# Nanobody mutations against a DUF5615 domain-containing protein

The target is a DUF5615 domain-containing protein: MKFLVDENTGIKVSHFLSEQGYDSVSATEKFLGFTDKVILKKAEQEKRIVITNDKDFGDLIFYHGLNSRGVVLLRLVDESVQNKIKIIKILLEKHQDKIKGNFVVVSENNIRVRKL

The starting nanobody, numbered sequentially along its chain: EVQLVESGGGLVRAGGSLRLSCAASLRSFTLRINASGWFRQDPGKEREFVAAIFWIEGITSYPDSVKGRFTISKDNARNAVYLQMNNLKPEDTAVYYCAVSLYNPRSGTYRLYWGQGTQVTVSS

Predicted complex (target, then binder):
């Protein structure tokens, strides 16, 4: 499973995924300051799941009709890097089968899945 | 993996122009520049994206705050990137940091490297 970690989620989250053996790129490191539309388009071309804190990716997919292999939207009360990594680790350990082809909204206590 | 040398900052009146330069010296000739650009930062704030250029495609990106006033360009032979800043405003006052995204084809990884920063001050 391949990932693209959005700028607002952070470089350290992408590095964690790489350390776990996933093919992960940071939007900050690879694309610098390109827009969410470009990021989503590149993620689709590279067959990457987008991990983001930015709800506007939902608008790009569901309102504007852009394609995606999957999106994980983090809606966390605690937005620390440590908590993001903790939540992503749990998601991948227990709910990995729900990610591909879906828009997944994850909070500390809840997961919501919407088919793309 | 890279040494970045920035220049061109300084003090300028509102409406004036400055040109920033950043030269990259790569430690290994197996590394490739993927993209380069500038970010800026006021004290106590997060770094803000200013401009980027992709090395192969030449595609550029700017936020609305600088679009039409700032132009990024590159010189492939010198591994250099430039930021032409026109019609400067007091809001543009910041430390400007050169950033270089290096691709390592052996690991397939991208890493972002920063210069030391150069001060730009726009007086009213």
């Amino acid at each position: 499973m391949k990932f693209l970690v959005d700028e607002n989620t952070g470089i350290k989250v992408s590095h964690f995924l790489s350390e776990q053996g996933y093919d992960s790129v940071s939007a900050t490191e690879k694309f610098l300051g390109f827009t969410d539309k470009v990021i989503l388009k590149k993620a689709e071309q590279e067959k990457r799941i987008v991990i983001t804190n930015d709800k506007d990716f939902g608008d790009l997919i569901f309102y504007h009709g852009l394609n995606s292999r999957g999106v994980v939207l983090l809606r966390l009360v605690d937005e620390s890097v440590q908590n993001k990594i903790k939540i992503i680790k749990i998601l991948l350990e227990k709910h990995q089968d729900k990610i591909k082809g879906n828009f997944v909204v994850v909070s500390e206590n809840n997961i919501r899945v919407r088919k793309l | 993996e890279v040494q970045l040398v920035e220049s061109g900052g300084g003090l300028v009146r509102a409406g004036g122009s400055l040109r920033l330069s950043c030269a990259a010296s790569l430690r290994s000739f197996t590394l490739r520049i993927n993209a380069s650009g500038w970010f800026r930062q006021d004290p106590g704030k997060e770094r803000e994206f200013v401009a980027a250029i992709f090395w192969i495609e030449g595609i550029t990106s700017y936020p609305d705050s600088v679009k039409g006033r700032f132009t990024i360009s590159k010189d492939n032979a010198r591994n250099a990137v430039y930021l032409q800043m026109n019609n400067l405003k007091p809001e543009d006052t910041a430390v400007y940091y050169c950033a270089v995204s290096l691709y390592n084809p052996r690991s397939g990884t991208y890493r972002l490297y920063w210069g030391q920063g150069t001060q730009v001050t726009v007086s009213s």

All structures and outcomes here are computed predictions, and none has been tested by experiment.

## The contacts around target L32 and F34

Binder S36 only grazes target L32, while binder I59 rests on target F34. Is S36A+I59L predicted to strengthen or weaken binding?

It is predicted to strengthen it, and this design becomes the incumbent, the best so far and the base for further mutations. A36 still grazes L32, while L59 keeps F34 and also reaches target V38. Leucine branches farther from the backbone than isoleucine, which may help it cover this hydrophobic patch, though neither mutation is tested alone.

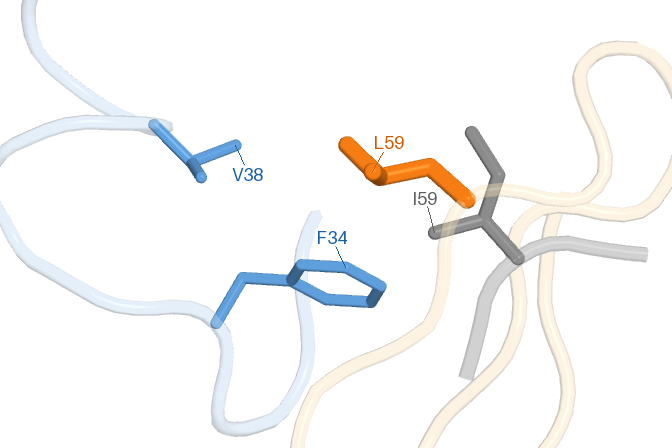
I59L beside target F34 and V38, with the old side chain gray, the new one orange and target residues blue. Dashes in these pictures mark polar contacts in a single prediction; only those that persist from model to model count as bonds in the text.

Binder F54 lies against target F31, F34, V38 and K42, and binder T60 brushes F34. Is F54W+T60R good or bad for predicted binding?

Bad, so the incumbent stays. W54 holds only F31 and F34, R60 remains marginal, and binder E57 loses its salt bridge to target K42. The larger ring may fit less well, or the added positive charge may disturb that bridge.

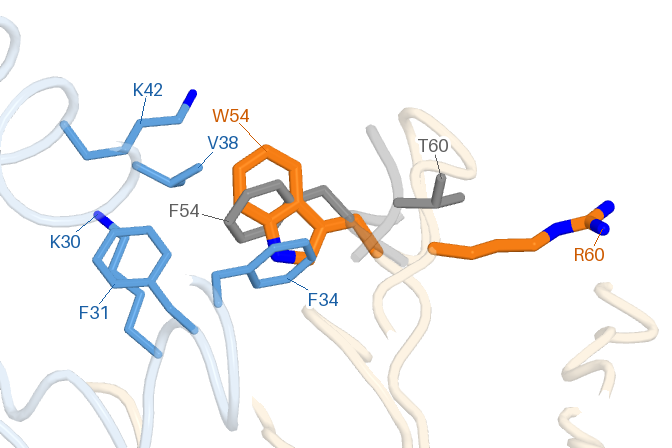
F54W+T60R near target F31, F34, V38 and K42.

Binder L59 covers target F34 and V38, and binder S101 hydrogen-bonds to the backbone of target E29. Is predicted binding worse or better with L59I+S101L?

Far worse, and the nanobody can no longer be placed reliably on the target. Leucine lacks the hydroxyl that serine offers the backbone. Since the starting design accommodates I59, S101L is the likelier cause.

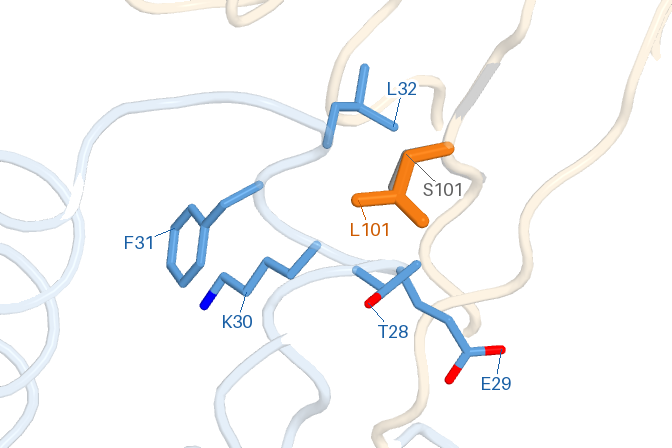
S101L, drawn on the earlier design's pose, near target T28, E29 and K30.

Binder T30 has no lasting contact with the target, while binder F54 meets target F31, F34, V38 and K42. Is T30D+F54M expected to strengthen or weaken binding?

It is expected to strengthen it, and both mutations join the incumbent. D30 makes no lasting contact either, and M54 touches only F31 and F34, so the contacts do not explain the gain. Flexible methionine may settle better against those aromatic rings, but D30 could also act indirectly.

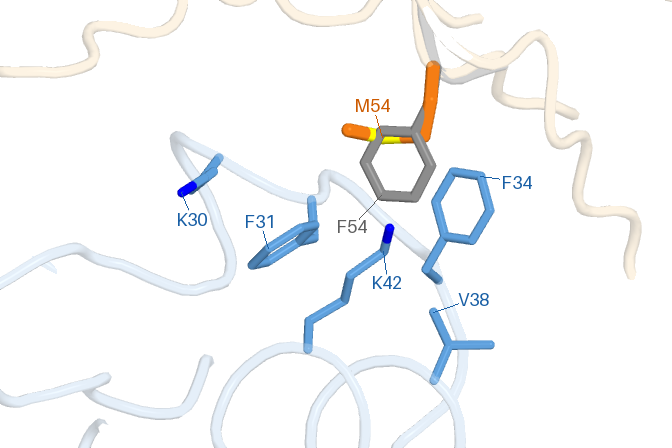
F54M beside target F31, F34, V38 and K42.

Binder A52 sits against target L32 and F34, and binder T60 skims F34. Good or bad for predicted binding: A52M+T60V?

Very bad. M52 adds target G33, and V60 has no persistent contact. New hydrogen bonds join binder S61 to the G33 backbone and the binder's L112 backbone to target E29. However, packing is lost between binder M54 and target F31, binder Y110 and target E29, and binder L112 and target L32. A long side chain at 52 may shift the whole binding face.

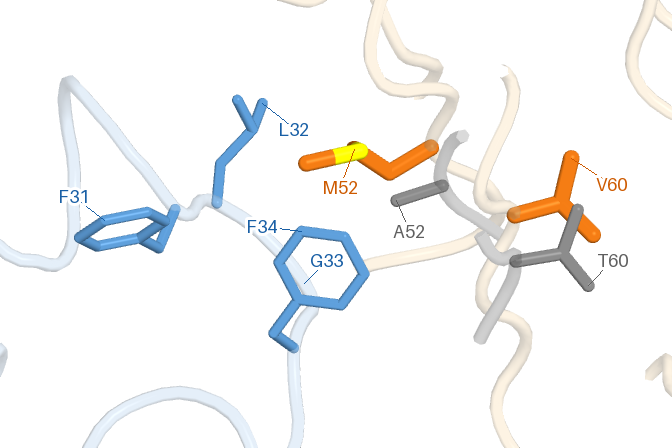
A52M+T60V beside target L32, G33 and F34.

## The contacts around target E29 and K30

Binder N34 hydrogen-bonds to the backbone of target K30, and binder A52 touches target L32 and F34. Is modelled binding worse or better with N34E+A52T?

Much worse. E34 leans on K30 without the hydrogen bond, T52 keeps alanine's partners, and binder Y110 loses target E29. Unlike asparagine, charged glutamate cannot donate a side-chain hydrogen bond, which may matter here, as may crowding by threonine.

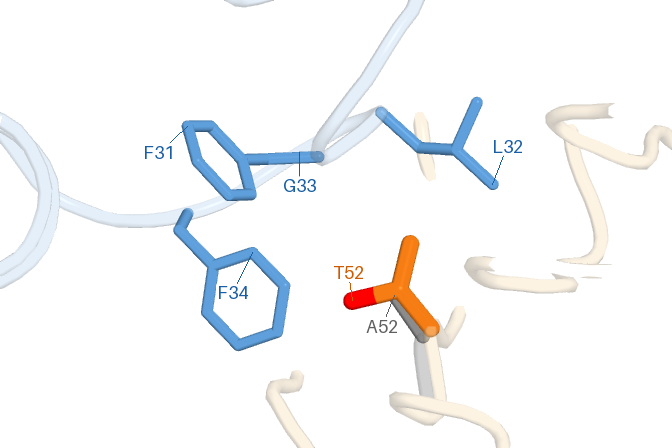
A52T beside target L32 and F34.

Binder N34 bonds to the target's K30 backbone, while binder L112 lies across target E29 and L32. Is N34H+L112E predicted to strengthen or weaken binding?

It is predicted to weaken it greatly, and no dependable bound arrangement emerges. E112 would put a negative charge beside acidic E29 and nonpolar L32, a plausible mismatch. Histidine may also miss asparagine's bonding geometry.

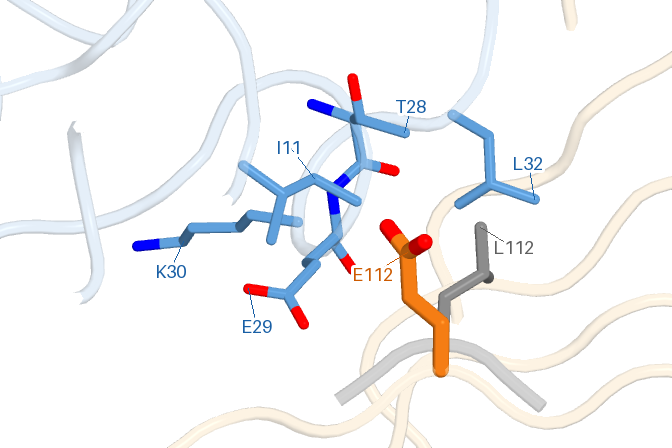
L112E, drawn on the earlier design's pose, near target E29 and L32.

Binder S61 touches target F34. Binder Y110 rests on target V25, E29 and K30 and hydrogen-bonds to K30. Is S61V+Y110N good or bad for predicted binding?

Very bad. V61 still meets F34, but N110 keeps only the packing against E29 and K30, losing V25 and the hydrogen bond. Asparagine probably lacks the reach of tyrosine, although valine's bulk may share the blame.

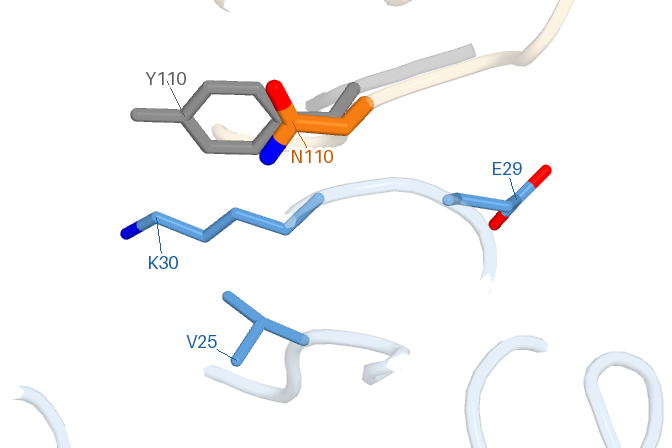
Y110N beside target V25, E29 and K30.

## CDR2 and CDR3 along target E29 to F34

In the present incumbent, binder L59 touches only target F34, and binder L112 meets target E29 and L32. Is predicted binding worse or better with L59F+L112T?

Far worse, with a placement too uncertain to show new contacts. Short, polar threonine may cover L32 poorly, and a rigid ring at 59 may crowd F34.

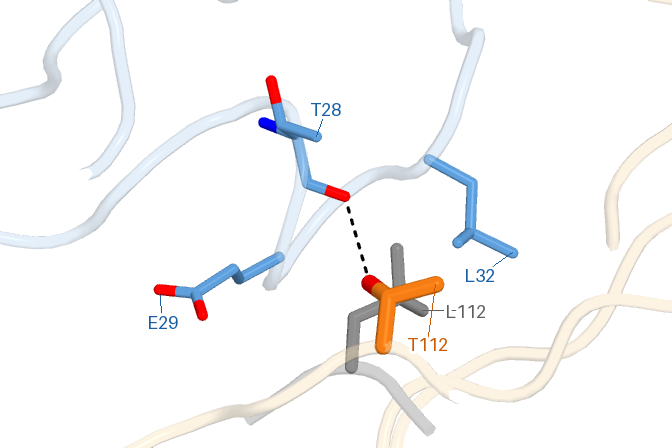
L112T near target T28, E29 and L32.

Binder N34 bonds to the backbone of target K30, and binder M54 lies against target F31 and F34. Is N34W+M54W expected to strengthen or weaken binding?

It is expected to weaken it sharply. W34 keeps the backbone bond and adds packing against K30, and W54 extends to target V38 and K42, but binder Y110 loses its hydrogen bond to K30. The large rings may strain their surroundings, so touching more of the target need not mean a better fit.

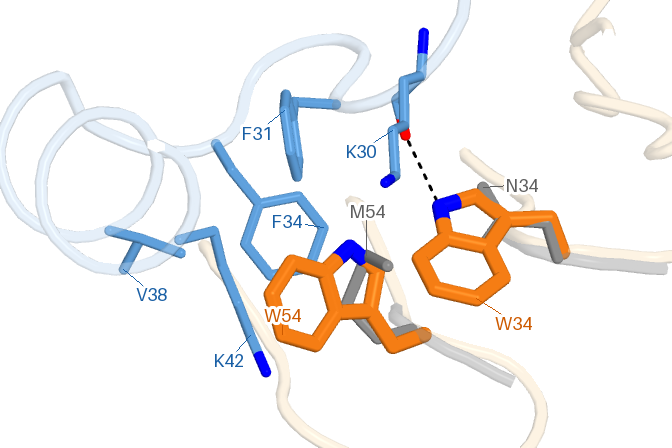
N34W+M54W near target K30, F31, F34, V38 and K42.

Binder A36 grazes target L32, and binder L59 rests on target F34. Good or bad for predicted binding: A36S+L59I, which restores the starting residues?

Neither, as it stays about the same, and the incumbent is kept. Both positions retain their partners, while binder S61 gains a hydrogen bond to the backbone of target G33 and binder Y110 loses target E29. The earlier benefit of S36A+I59L seems to depend on context, perhaps because L59 no longer reaches target V38.

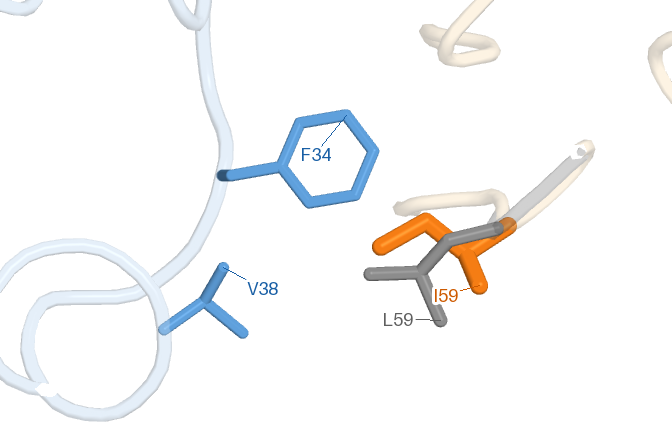
L59I beside target F34 and V38.

Binder Y110 spans target V25, E29 and K30, with a hydrogen bond to K30, and binder L112 covers target E29 and L32. Is computed binding worse or better with Y110I+L112N?

Much worse, and no trustworthy complex results. Isoleucine has neither tyrosine's ring nor its hydroxyl, and asparagine makes a hydrophobic position polar. Either change could undermine this part of CDR3.

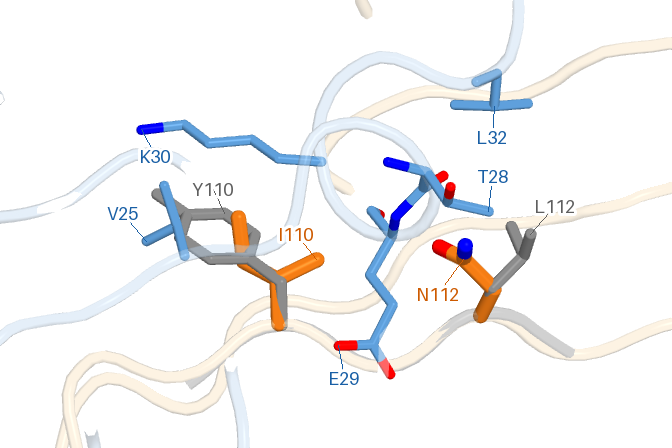
Y110I+L112N, drawn on the earlier design's pose, near target V25, E29, K30 and L32.

## Small binder side chains facing the target

Binder A36 lightly touches target L32, and binder S101 bonds to the backbone of target E29. Is A36T+S101E predicted to strengthen or weaken binding?

It is predicted to weaken it severely, leaving the nanobody's position unresolved. Glutamate removes the hydroxyl and brings negative charge toward E29. Together with the S101L design, this suggests that 101 needs a small hydrogen-bond donor, though A36T may contribute.

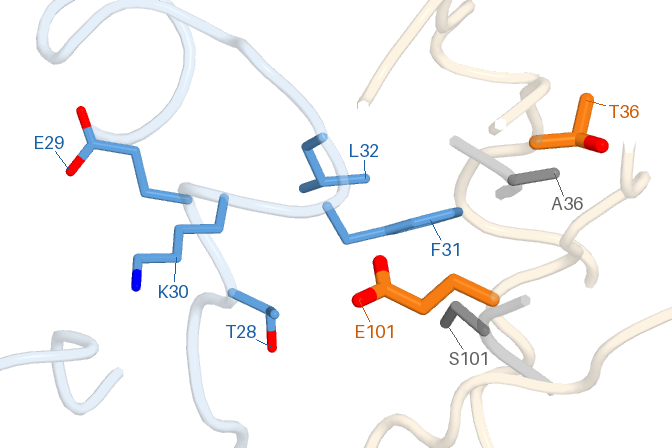
A36T+S101E near target E29, K30 and L32.

Binder F29 has no consistent target contact, and binder S61 sits against target F34. Is F29S+S61G good or bad for predicted binding?

Good, and both mutations enter the incumbent. S29 also lacks a consistent contact, and G61 only brushes F34, so added packing at these positions is not the explanation. Glycine may give F34 room or relax the binder's backbone, while serine may alter the CDR1 loop.

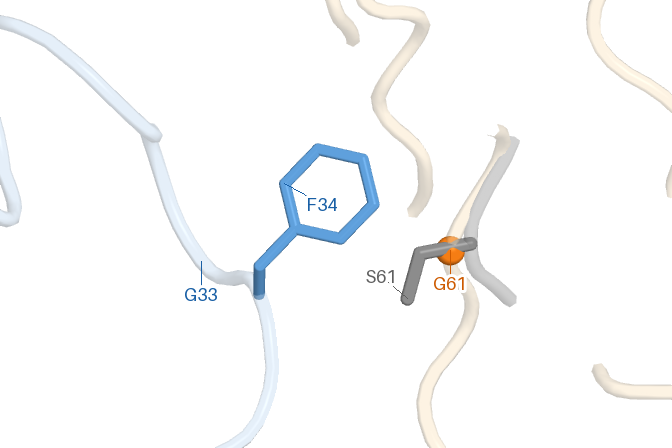
S61G beside target G33 and F34.

Binder A35 skims target K30 and L32. Binder Y110 covers target V25, E29 and K30 and hydrogen-bonds to K30. Is predicted binding worse or better with A35N+Y110F?

Far worse. F110 keeps the packing but loses the hydrogen bond, while N35 gains one to the L32 backbone. Binder M54 picks up target K42, but binder A52 loses target L32 and binder L112 loses target E29. The missing hydroxyl and displacement by the larger N35 are both plausible causes.

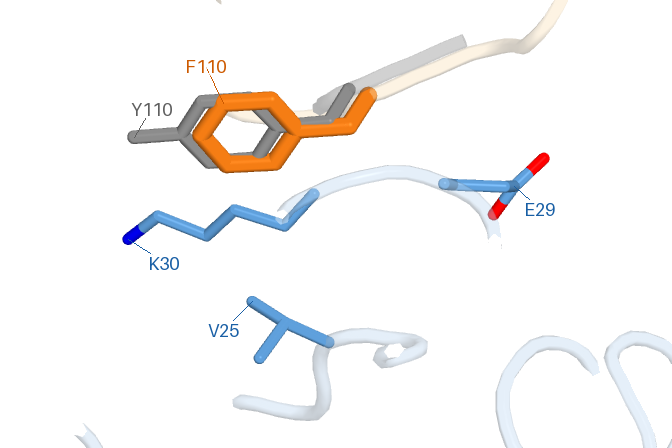
Y110F beside target V25, E29 and K30.

## The hydrophobic patch at target F31, L32 and F34

Binder N34 bonds to the target's K30 backbone, and binder M54 meets target F31 and F34. Is N34Y+M54D expected to strengthen or weaken binding?

It is expected to weaken it greatly. Y34 lies against K30 and F31 without the backbone bond, and D54 only grazes target F34 and K42. Binder S101 gains packing and a backbone hydrogen bond at K30, which is not enough. Exchanging nonpolar contact for a charge beside aromatic rings is probably costly, as is losing asparagine's bond.

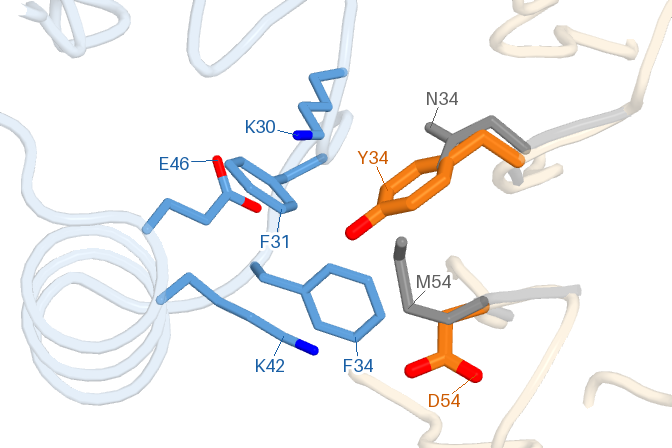
N34Y+M54D near target K30, F31, F34 and K42.

Binder A36 and G61 make only glancing contact with target L32 and F34, respectively. Good or bad for modelled binding: A36T+G61F?

Very bad. T36 remains marginal. F61 reaches target F34 and V38, but binder L59 loses F34 and binder M54 loses target F31. The new ring appears to gain its contacts at its neighbors' expense.

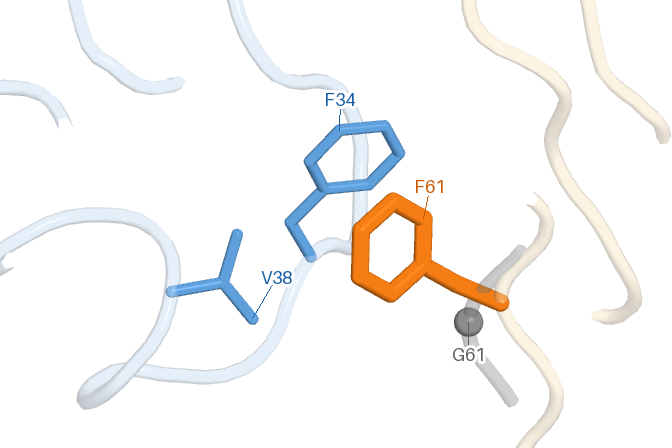
G61F beside target F34 and V38.

Binder G61 brushes target F34, and binder L112 rests on target E29 and L32. Is predicted binding worse or better with G61R+L112E?

Much worse, with no reliable bound structure. Arginine may crowd F34, and glutamate again would face E29 and L32. Every design that makes 112 polar or charged fares this way, which points to the leucine without isolating it.

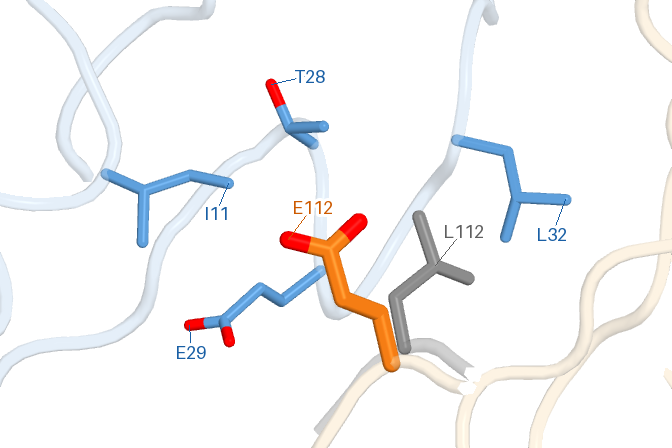
L112E, drawn on the earlier design's pose, near target T28, E29 and L32.

## The whole interface

The best design carries F29S+T30D+S36A+F54M+I59L+S61G. It is predicted to bind far better than the starting nanobody, and its interface is modelled with confidence.

Its sequence: EVQLVESGGGLVRAGGSLRLSCAASLRSSDLRINAAGWFRQDPGKEREFVAAIMWIEGLTGYPDSVKGRFTISKDNARNAVYLQMNNLKPEDTAVYYCAVSLYNPRSGTYRLYWGQGTQVTVSS

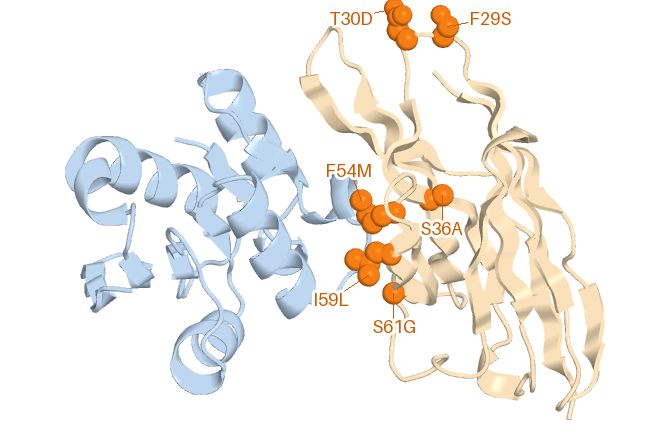
The whole final complex, with the target pale blue, the binder pale orange and side chains that differ from the start as orange spheres.

What does this target want from a binder? Around target E29 and K30, the predictions favor compact polar side chains that bond to the backbone, namely binder S101 and N34. They also favor tyrosine at binder 110, which combines packing with a hydrogen bond to K30, and hydrophobic leucine at 112 against target E29 and L32.

Against target F31, L32 and F34, they favor nonpolar side chains of modest size: alanine at binder 52, flexible methionine at 54, and leucine or isoleucine at 59. Binder positions 35, 36 and 61 do best when small. The final model also has salt bridges from binder E57 to target K42 and from binder R111 to target E29, and packing of binder F39, F49 and R111 against target L32, G33 and H15, respectively. No mutation tests those binder positions.

Because the mutations come in pairs, each preference is an inference. Overall, the predictions favor avoiding extra bulk at binder 34, 35, 52 and 61, tryptophan at 54, acidic residues at 34, 54, 101 and 112, any polar replacement for L112, and loss of the hydroxyl at 101 or 110.